# Antibody variants against a bacterial Activator of Hsp90 ATPase 1 family protein

Target sequence: MKKSVITATLKTDIKKVWEVVTNNNEYEWRSDLSKIDVSADGNSFMEYTKDNFTTEFNITLKKPYERYEFDMTNKNMKGHWIGVFTPVNNGTKIEFTEEVSVNNPLMNLFAGLYIKKQQLVYIADLRKKLDEI

Starting Fv, numbered sequentially along its heavy (HC) and light (LC) chains: VH: EVQLVESGGGLVQPGGSLRLSCAASGFTVSSYTMHWVRQAPGKGLEWVGALYRNGSADYNSNLKSRFTISRDTSKNTVYLQMNSLRAEDTAVYYCAREIPLLGLSILAYWGQGTLVTVSS VL: DIQMTQSPSSLSASVGDRVTITCRASESIDVFLSWYQQKPGKAPKLLIYNAKSLYSGVPSRFSGSGSGTDFTLTISSLQPEDFATYYCKQDLSRRSTFGQGTKVEIK

Predicted starting complex, target first:
Amino acid sequence: MKKSVITATLKTDIKKVWEVVTNNNEYEWRSDLSKIDVSADGNSFMEYTKDNFTTEFNITLKKPYERYEFDMTNKNMKGHWIGVFTPVNNGTKIEFTEEVSVNNPLMNLFAGLYIKKQQLVYIADLRKKLDEI
Amino acid sequence: EVQLVESGGGLVQPGGSLRLSCAASGFTVSSYTMHWVRQAPGKGLEWVGALYRNGSADYNSNLKSRFTISRDTSKNTVYLQMNSLRAEDTAVYYCAREIPLLGLSILAYWGQGTLVTVSS
Amino acid sequence: DIQMTQSPSSLSASVGDRVTITCRASESIDVFLSWYQQKPGKAPKLLIYNAKSLYSGVPSRFSGSGSGTDFTLTISSLQPEDFATYYCKQDLSRRSTFGQGTKVEIK
Repeated sequence: MKKSVITATLKTDIKKVWEVVTNNNEYEWRSDLSKIDVSADGNSFMEYTKDNFTTEFNITLKKPYERYEFDMTNKNMKGHWIGVFTPVNNGTKIEFTEEVSVNNPLMNLFAGLYIKKQQLVYIADLRKKLDEI
Repeated sequence: EVQLVESGGGLVQPGGSLRLSCAASGFTVSSYTMHWVRQAPGKGLEWVGALYRNGSADYNSNLKSRFTISRDTSKNTVYLQMNSLRAEDTAVYYCAREIPLLGLSILAYWGQGTLVTVSS
Repeated sequence: DIQMTQSPSSLSASVGDRVTITCRASESIDVFLSWYQQKPGKAPKLLIYNAKSLYSGVPSRFSGSGSGTDFTLTISSLQPEDFATYYCKQDLSRRSTFGQGTKVEIK
């Protein structure tokens, strides 16, 4: 199992940050995605990448403005994501944790770099969406 | 063996249009992100844009209104459509293919380039 | 867009010299940087990816280092075939950007 944690301090208030991160119906700010399909009850969603990969997500915890968690599964891996949101002076601190188990043990050599790149791209996209860069 | 062969370069007047072709062999163009990179005479490399596996594209922000990247999978060929050409578009145009590693834009395979000259 | 600045713009060196080229990103790109070599009239060739990983077939005299914003390409003992122009490229953002290049010339 590979674990990757990214932290960032955003200049945007916590309600706005939460709304952008948790709204799976507005995803055009995500540079890696072509589509998100949200289930009728809102408890799961499917992400489609520009590289034609699909991943299924199931929301396991949603505590507004504090904590957001989901499980994720595709043909190559299973994982869990944890987002922690903390108000700070003039903004929001976020801490996003991704834990992934890859199906192919040989792919473990690359899993850590892949996760880290995806987290860095996510944070850059988020900052751009929030008009901070 | 992976090969990329650009064609369609030549002399064109300012304001004109030109379509470049990149014929690929040894792989299927729709299975990889494909890039265009240009180099003006005596100058450095400039990224033009990329066509992703799903058929969507991103462009250099200075070029995106005038340039379009597409492909024809039946011909295993990538295209660069250039419109409203200007003198500063004079360059050698390369197509390049990523290696499929970690979603990185690492350009391991390049064509020989085709020269576009924009001049009256 | 992430801007890449190379230093120096050119340098003169002799066979056997140790050559160092630097590249600076306008914001952190972690390790997601590649180096390319280009000889006159030829397409660029990939040398190094992920800041320090040597691409297949590249001689071991080439090495890369750095992370964040500051990166270095080193040629430990310059050979006649190494006189070329070298480019860095950031690989984090989808809108790729190259450095302006460093020309390595015979002294």

All structures and binding outcomes here were predicted from modeled interfaces rather than measured.

## HC N54Q/L101M and LC L92Q

HC Asn54 formed a backbone hydrogen bond with target Lys50, while HC Leu101 and LC Leu92 rested on target Phe110 and Leu120, respectively. Predicted binding deteriorated sharply versus the starting design, which remained the reference. No reliable pose emerged, so the responsible mutation could not be identified.

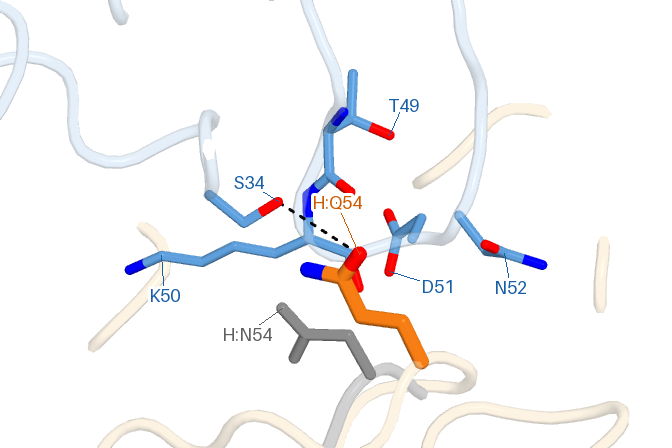
HC N54Q beside target Ser34 and Lys50, with the old side chain gray, the new one orange and target residues blue. Dashes in these pictures mark polar contacts in a single prediction; some don't hold up in repeat predictions, and the text doesn't count them.

## HC S56N and LC D30P/N50Y

LC Asp30 formed a salt bridge with target Lys116; HC Ser56 and LC Asn50 grazed target Lys50 and Leu113, respectively. These mutations were predicted to make binding much worse. The complex could not be modeled confidently, though proline may have distorted CDR-L1.

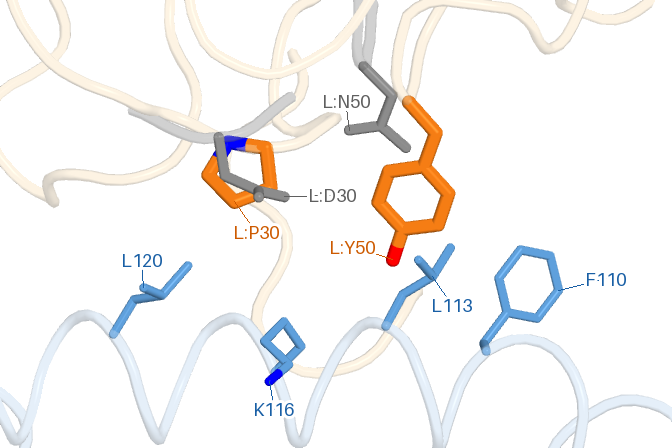
LC D30P/N50Y near target Leu113, Lys116 and Leu120.

## HC L102P

HC Leu102, in CDR-H3, lay against target Phe110 and Tyr114. Following the mutation, the antibody was predicted to bind more strongly, and this variant became the reference. Proline packed against target Phe53 instead, and its ring may have stiffened the loop in a favorable shape.

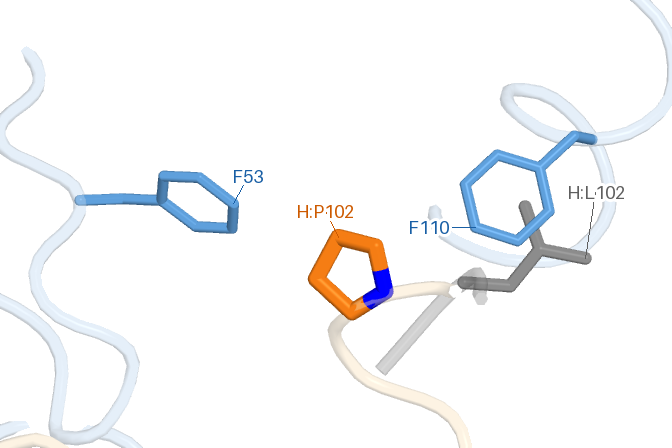
HC L102P in superposition, with target Phe53 and Phe110.

## HC Y52D/L101Y/L104E and LC F32H

HC Tyr52 leaned on target Lys50, HC Leu101 on Phe110, and LC Phe32 on Lys116, Lys117 and Leu120; HC Leu104 brushed target Phe110 and Lys117. Of the two designs, the reference was by far the better predicted binder. The variant had no dependable pose. Every replacement added polarity, which probably suited these greasy contacts poorly.

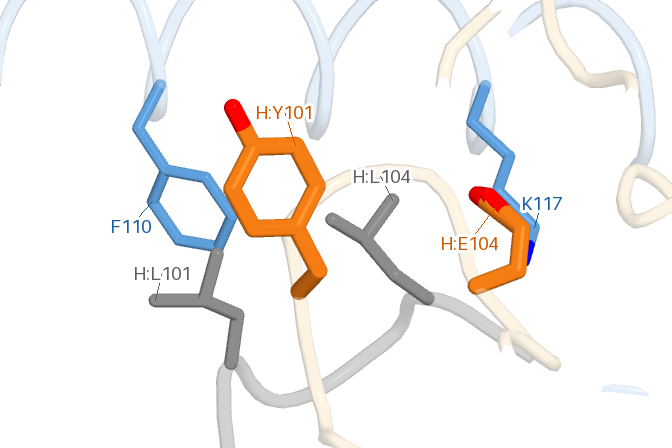
HC L101Y/L104E in superposition, with target Phe110 and Lys117.

## HC N54D/L101F

HC Asn54 still held target Lys50, and HC Leu101 touched target Phe110. Predicted binding improved, and both mutations were carried forward. HC Asp54 kept the backbone bond and added a hydrogen bond to target Ser34. HC Phe101 spread across target Met107, Phe110, Ala111 and Tyr114, while HC Arg53 gained bonds to the target backbone at Lys50 and Asp51. Either the better acceptor or the broader nonpolar ring could have contributed.

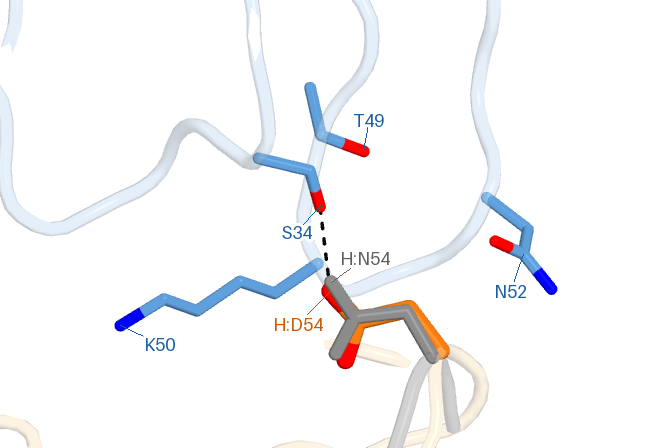
HC N54D with target Ser34, Lys50 and Asn52.

## LC D30Y

LC Asp30 paired with target Lys116 and packed against it and Leu120. The mutation made about no difference to predicted binding, and the reference stood. Tyrosine retained the packing without the salt bridge, suggesting that the charge was dispensable.

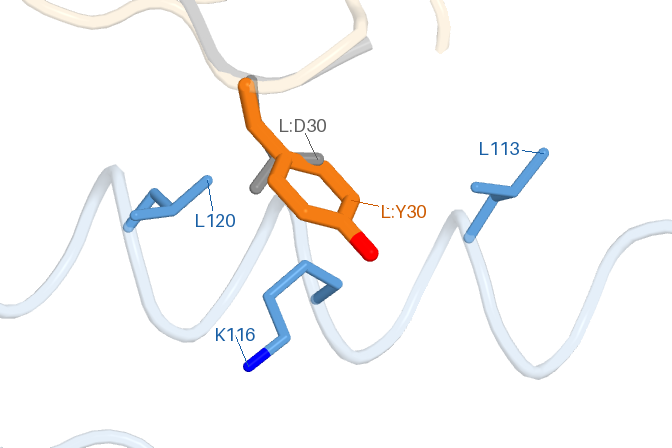
LC D30Y with target Leu113, Lys116 and Leu120.

## HC Y52Q/G103N and LC L92V

HC Tyr52 contacted target Lys50, the HC Gly103 backbone bonded to target Lys117, and LC Leu92 covered target Leu120. With these mutations, the antibody was expected to bind far more weakly. No credible pose was found; crowding at the glycine position or lost packing were possible causes.

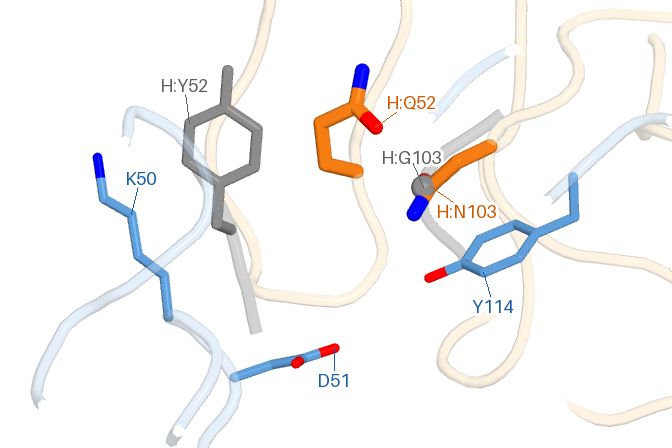
HC Y52Q/G103N near target Lys50, Asp51 and Tyr114.

## HC S105D and LC N50I/S93L

HC Ser105 hydrogen-bonded to target Lys117, LC Asn50 lay on target Leu113, and LC Ser93 had no lasting contact. The better predicted binder was the variant, which became the reference. HC Asp105 formed a salt bridge with target Lys117, LC Ile50 stayed on Leu113, and LC Leu93 skimmed Val121 and Ala124. The charge pair was a plausible source of the gain, although it was not tested alone.

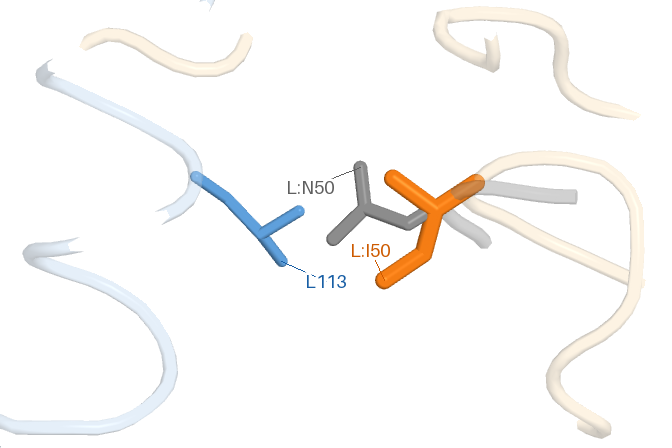
LC N50I with target Leu113.

## HC D54E/G103E/L104Y and LC L92I

HC Asp54 bonded to target Ser34 and Lys50, and HC Gly103 to Lys117. HC Leu104 packed against target Phe110 and Tyr114, and LC Leu92 against Lys117 and Leu120. Modeled binding deteriorated greatly. HC Glu54 and LC Ile92 preserved their contacts, HC Glu103 gained a salt bridge with target Lys117, and HC Tyr104 shifted from target Phe110 toward Asp51. However, HC Phe101 lost target Tyr114, and LC Tyr49 lost Phe110. Bulkier CDR-H3 residues may have disturbed packing more than the new bridge could repay.

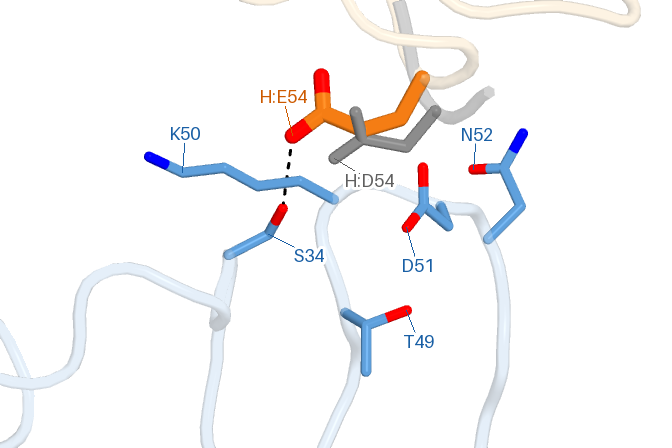
HC D54E with target Ser34, Lys50 and Asn52.

## HC Y52K/L104R/D105N and LC D30N

HC Tyr52 rested on target Lys50 and HC Leu104 on Phe110 and Tyr114; HC Asp105 and LC Asp30 paired with target Lys117 and Lys116, respectively. The mutations made predicted binding much worse, leaving no trustworthy pose. Adding positive charges while removing negative ones probably clashed with this lysine-rich surface.

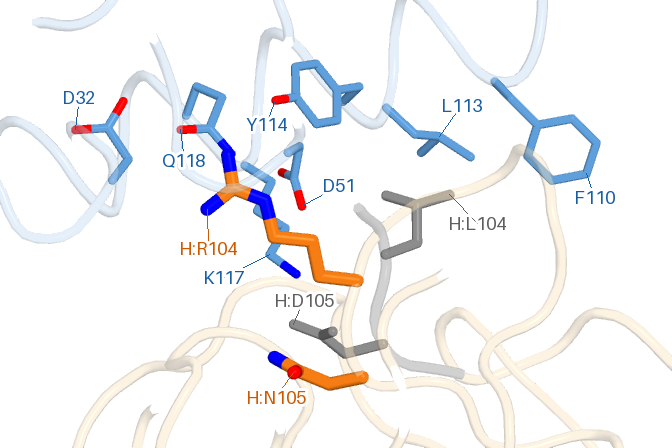
HC L104R/D105N in superposition, with target Phe110, Tyr114 and Lys117.

## LC D30Y in the newer background

LC Asp30 still paired with target Lys116 and touched Leu120. Following the mutation, the antibody was predicted to bind about as strongly as before, so the reference was kept. Tyrosine again packed against both residues, apparently compensating for the salt bridge, although some CDR-H3 contacts with target Met107 and Tyr114 disappeared.

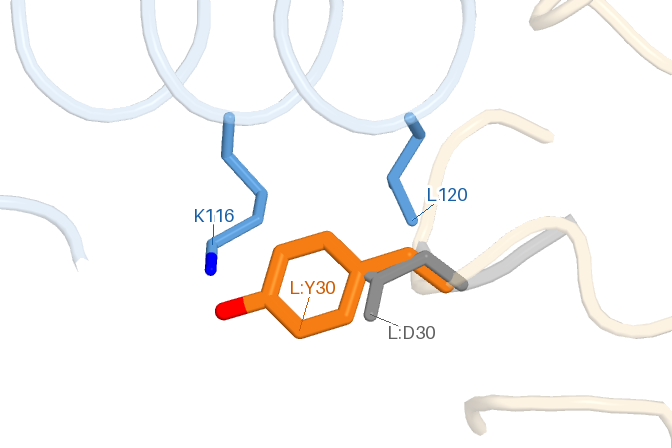
LC D30Y with target Lys116 and Leu120.

## HC D54E

HC Asp54 linked target Ser34 and Lys50. Neither design was clearly the better predicted binder, and aspartate stayed. Glutamate made the same contacts, suggesting that either carboxylate fitted and that this mutation alone had not caused the earlier drop.

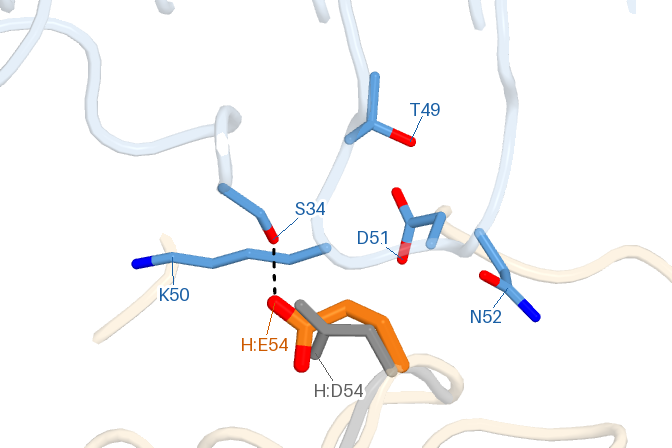
HC D54E beside target Ser34, Thr49 and Lys50.

## HC F101Y and LC D30V/L93S

HC Phe101 covered target Met107, Phe110, Ala111 and Tyr114. LC Asp30 engaged target Lys116 and Leu120, and LC Leu93 lightly touched Val121 and Ala124. Predicted binding fell steeply versus the reference. HC Tyr101 kept only target Phe110, LC Val30 kept only Leu120, and LC Ser93 lost steady contact. The combined loss of packing probably mattered, perhaps partly because tyrosine's hydroxyl fitted the nonpolar patch poorly.

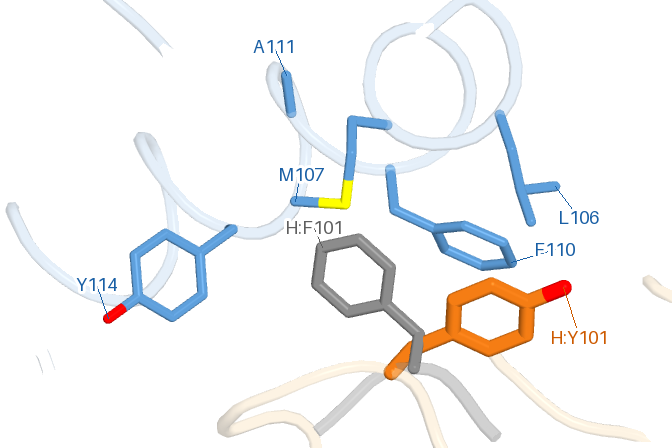
HC F101Y with target Met107, Phe110, Ala111 and Tyr114.

## HC D54Q/S56T and LC I50L

HC Asp54 bonded to target Ser34 and Lys50, HC Ser56 grazed Lys50, and LC Ile50 met target Leu113. These mutations worsened predicted binding. HC Gln54 kept the backbone bond and touched target Asn52 but lost Ser34, while the other positions retained their contacts. Since glutamate had been tolerated, removing the carboxylate was a plausible cause.

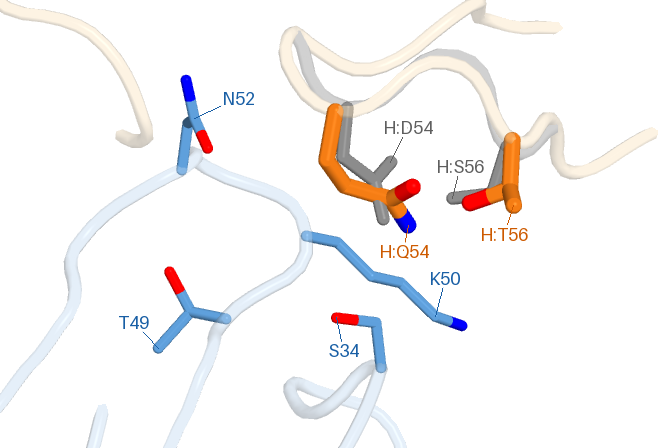
HC D54Q/S56T with target Ser34, Lys50 and Asn52.

## HC R53K/P100N and LC D30Y/I50N

HC Arg53 bonded to target Lys50, Asp51 and Asn52, whereas HC Pro100 made no stable contact. LC Asp30 engaged target Lys116 and Leu120, and LC Ile50 touched Leu113. Following the mutations, the antibody was predicted to bind more strongly, and all were retained. HC Lys53 kept the backbone bond to target Lys50 and packing on Asp51. HC Asn100 stayed clear of the target, LC Tyr30 packed as in earlier variants, and LC Asn50 only brushed Leu113. HC Pro102 gained target Tyr114 as HC Phe101 and Leu104 lost it. These contacts did not explain the improvement.

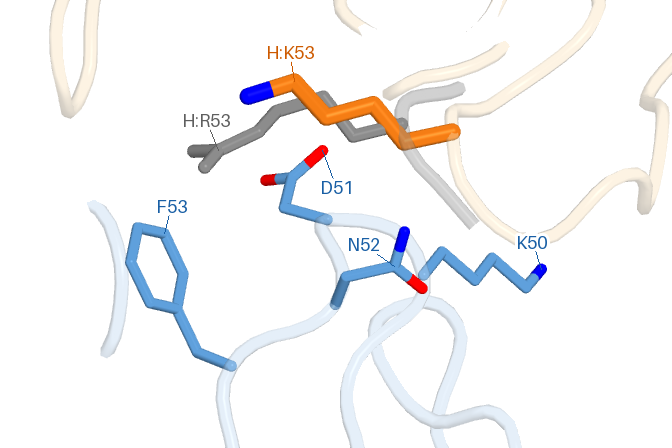
HC R53K with target Lys50, Asp51 and Asn52.

## What the predictions favored

That last variant was the best overall, with a confidently modeled interface and far stronger predicted binding than the start. It carried HC R53K/N54D/P100N/L101F/L102P/S105D and LC D30Y/S93L.

Final sequence: VH: EVQLVESGGGLVQPGGSLRLSCAASGFTVSSYTMHWVRQAPGKGLEWVGALYKDGSADYNSNLKSRFTISRDTSKNTVYLQMNSLRAEDTAVYYCAREINFPGLDILAYWGQGTLVTVSS VL: DIQMTQSPSSLSASVGDRVTITCRASESIYVFLSWYQQKPGKAPKLLIYNAKSLYSGVPSRFSGSGSGTDFTLTISSLQPEDFATYYCKQDLLRRSTFGQGTKVEIK

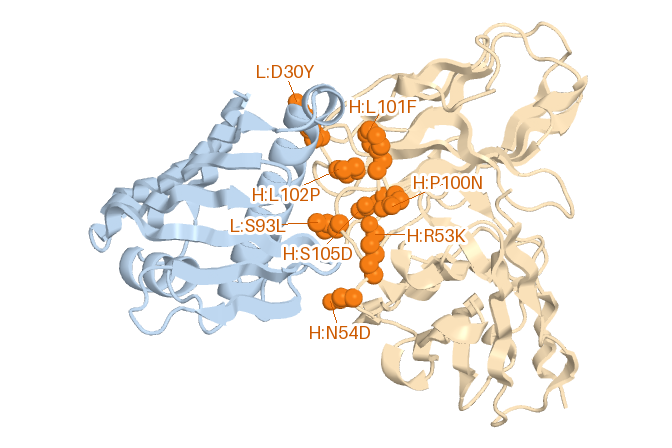
The final complex, with the target pale blue, the binder pale orange and side chains differing from the start as orange spheres.

Around target Lys50 and Ser34, the predictions favored tyrosine at HC 52, backbone hydrogen bonds from HC 53 and 54, and a carboxylate at HC 54. On the helical surface bearing target Phe110 and Tyr114, they favored phenylalanine at HC 101 and proline at HC 102, the only improvement shown in isolation.

Target Lys117 was best served by aspartate at HC 105 and backbone bonds from HC Gly103 and LC Asp91. LC Phe32 and Leu92 supplied nonpolar cover for target Leu113, Lys117 and Leu120, while LC 30 accepted either aspartate or tyrosine against target Lys116.

The predictions disfavored replacing HC Tyr52, Gly103, Leu104 or LC Leu92, putting tyrosine at HC 101, and adding positive charge facing the target's lysines. Those changes occurred only in combinations, so their individual costs remained uncertain.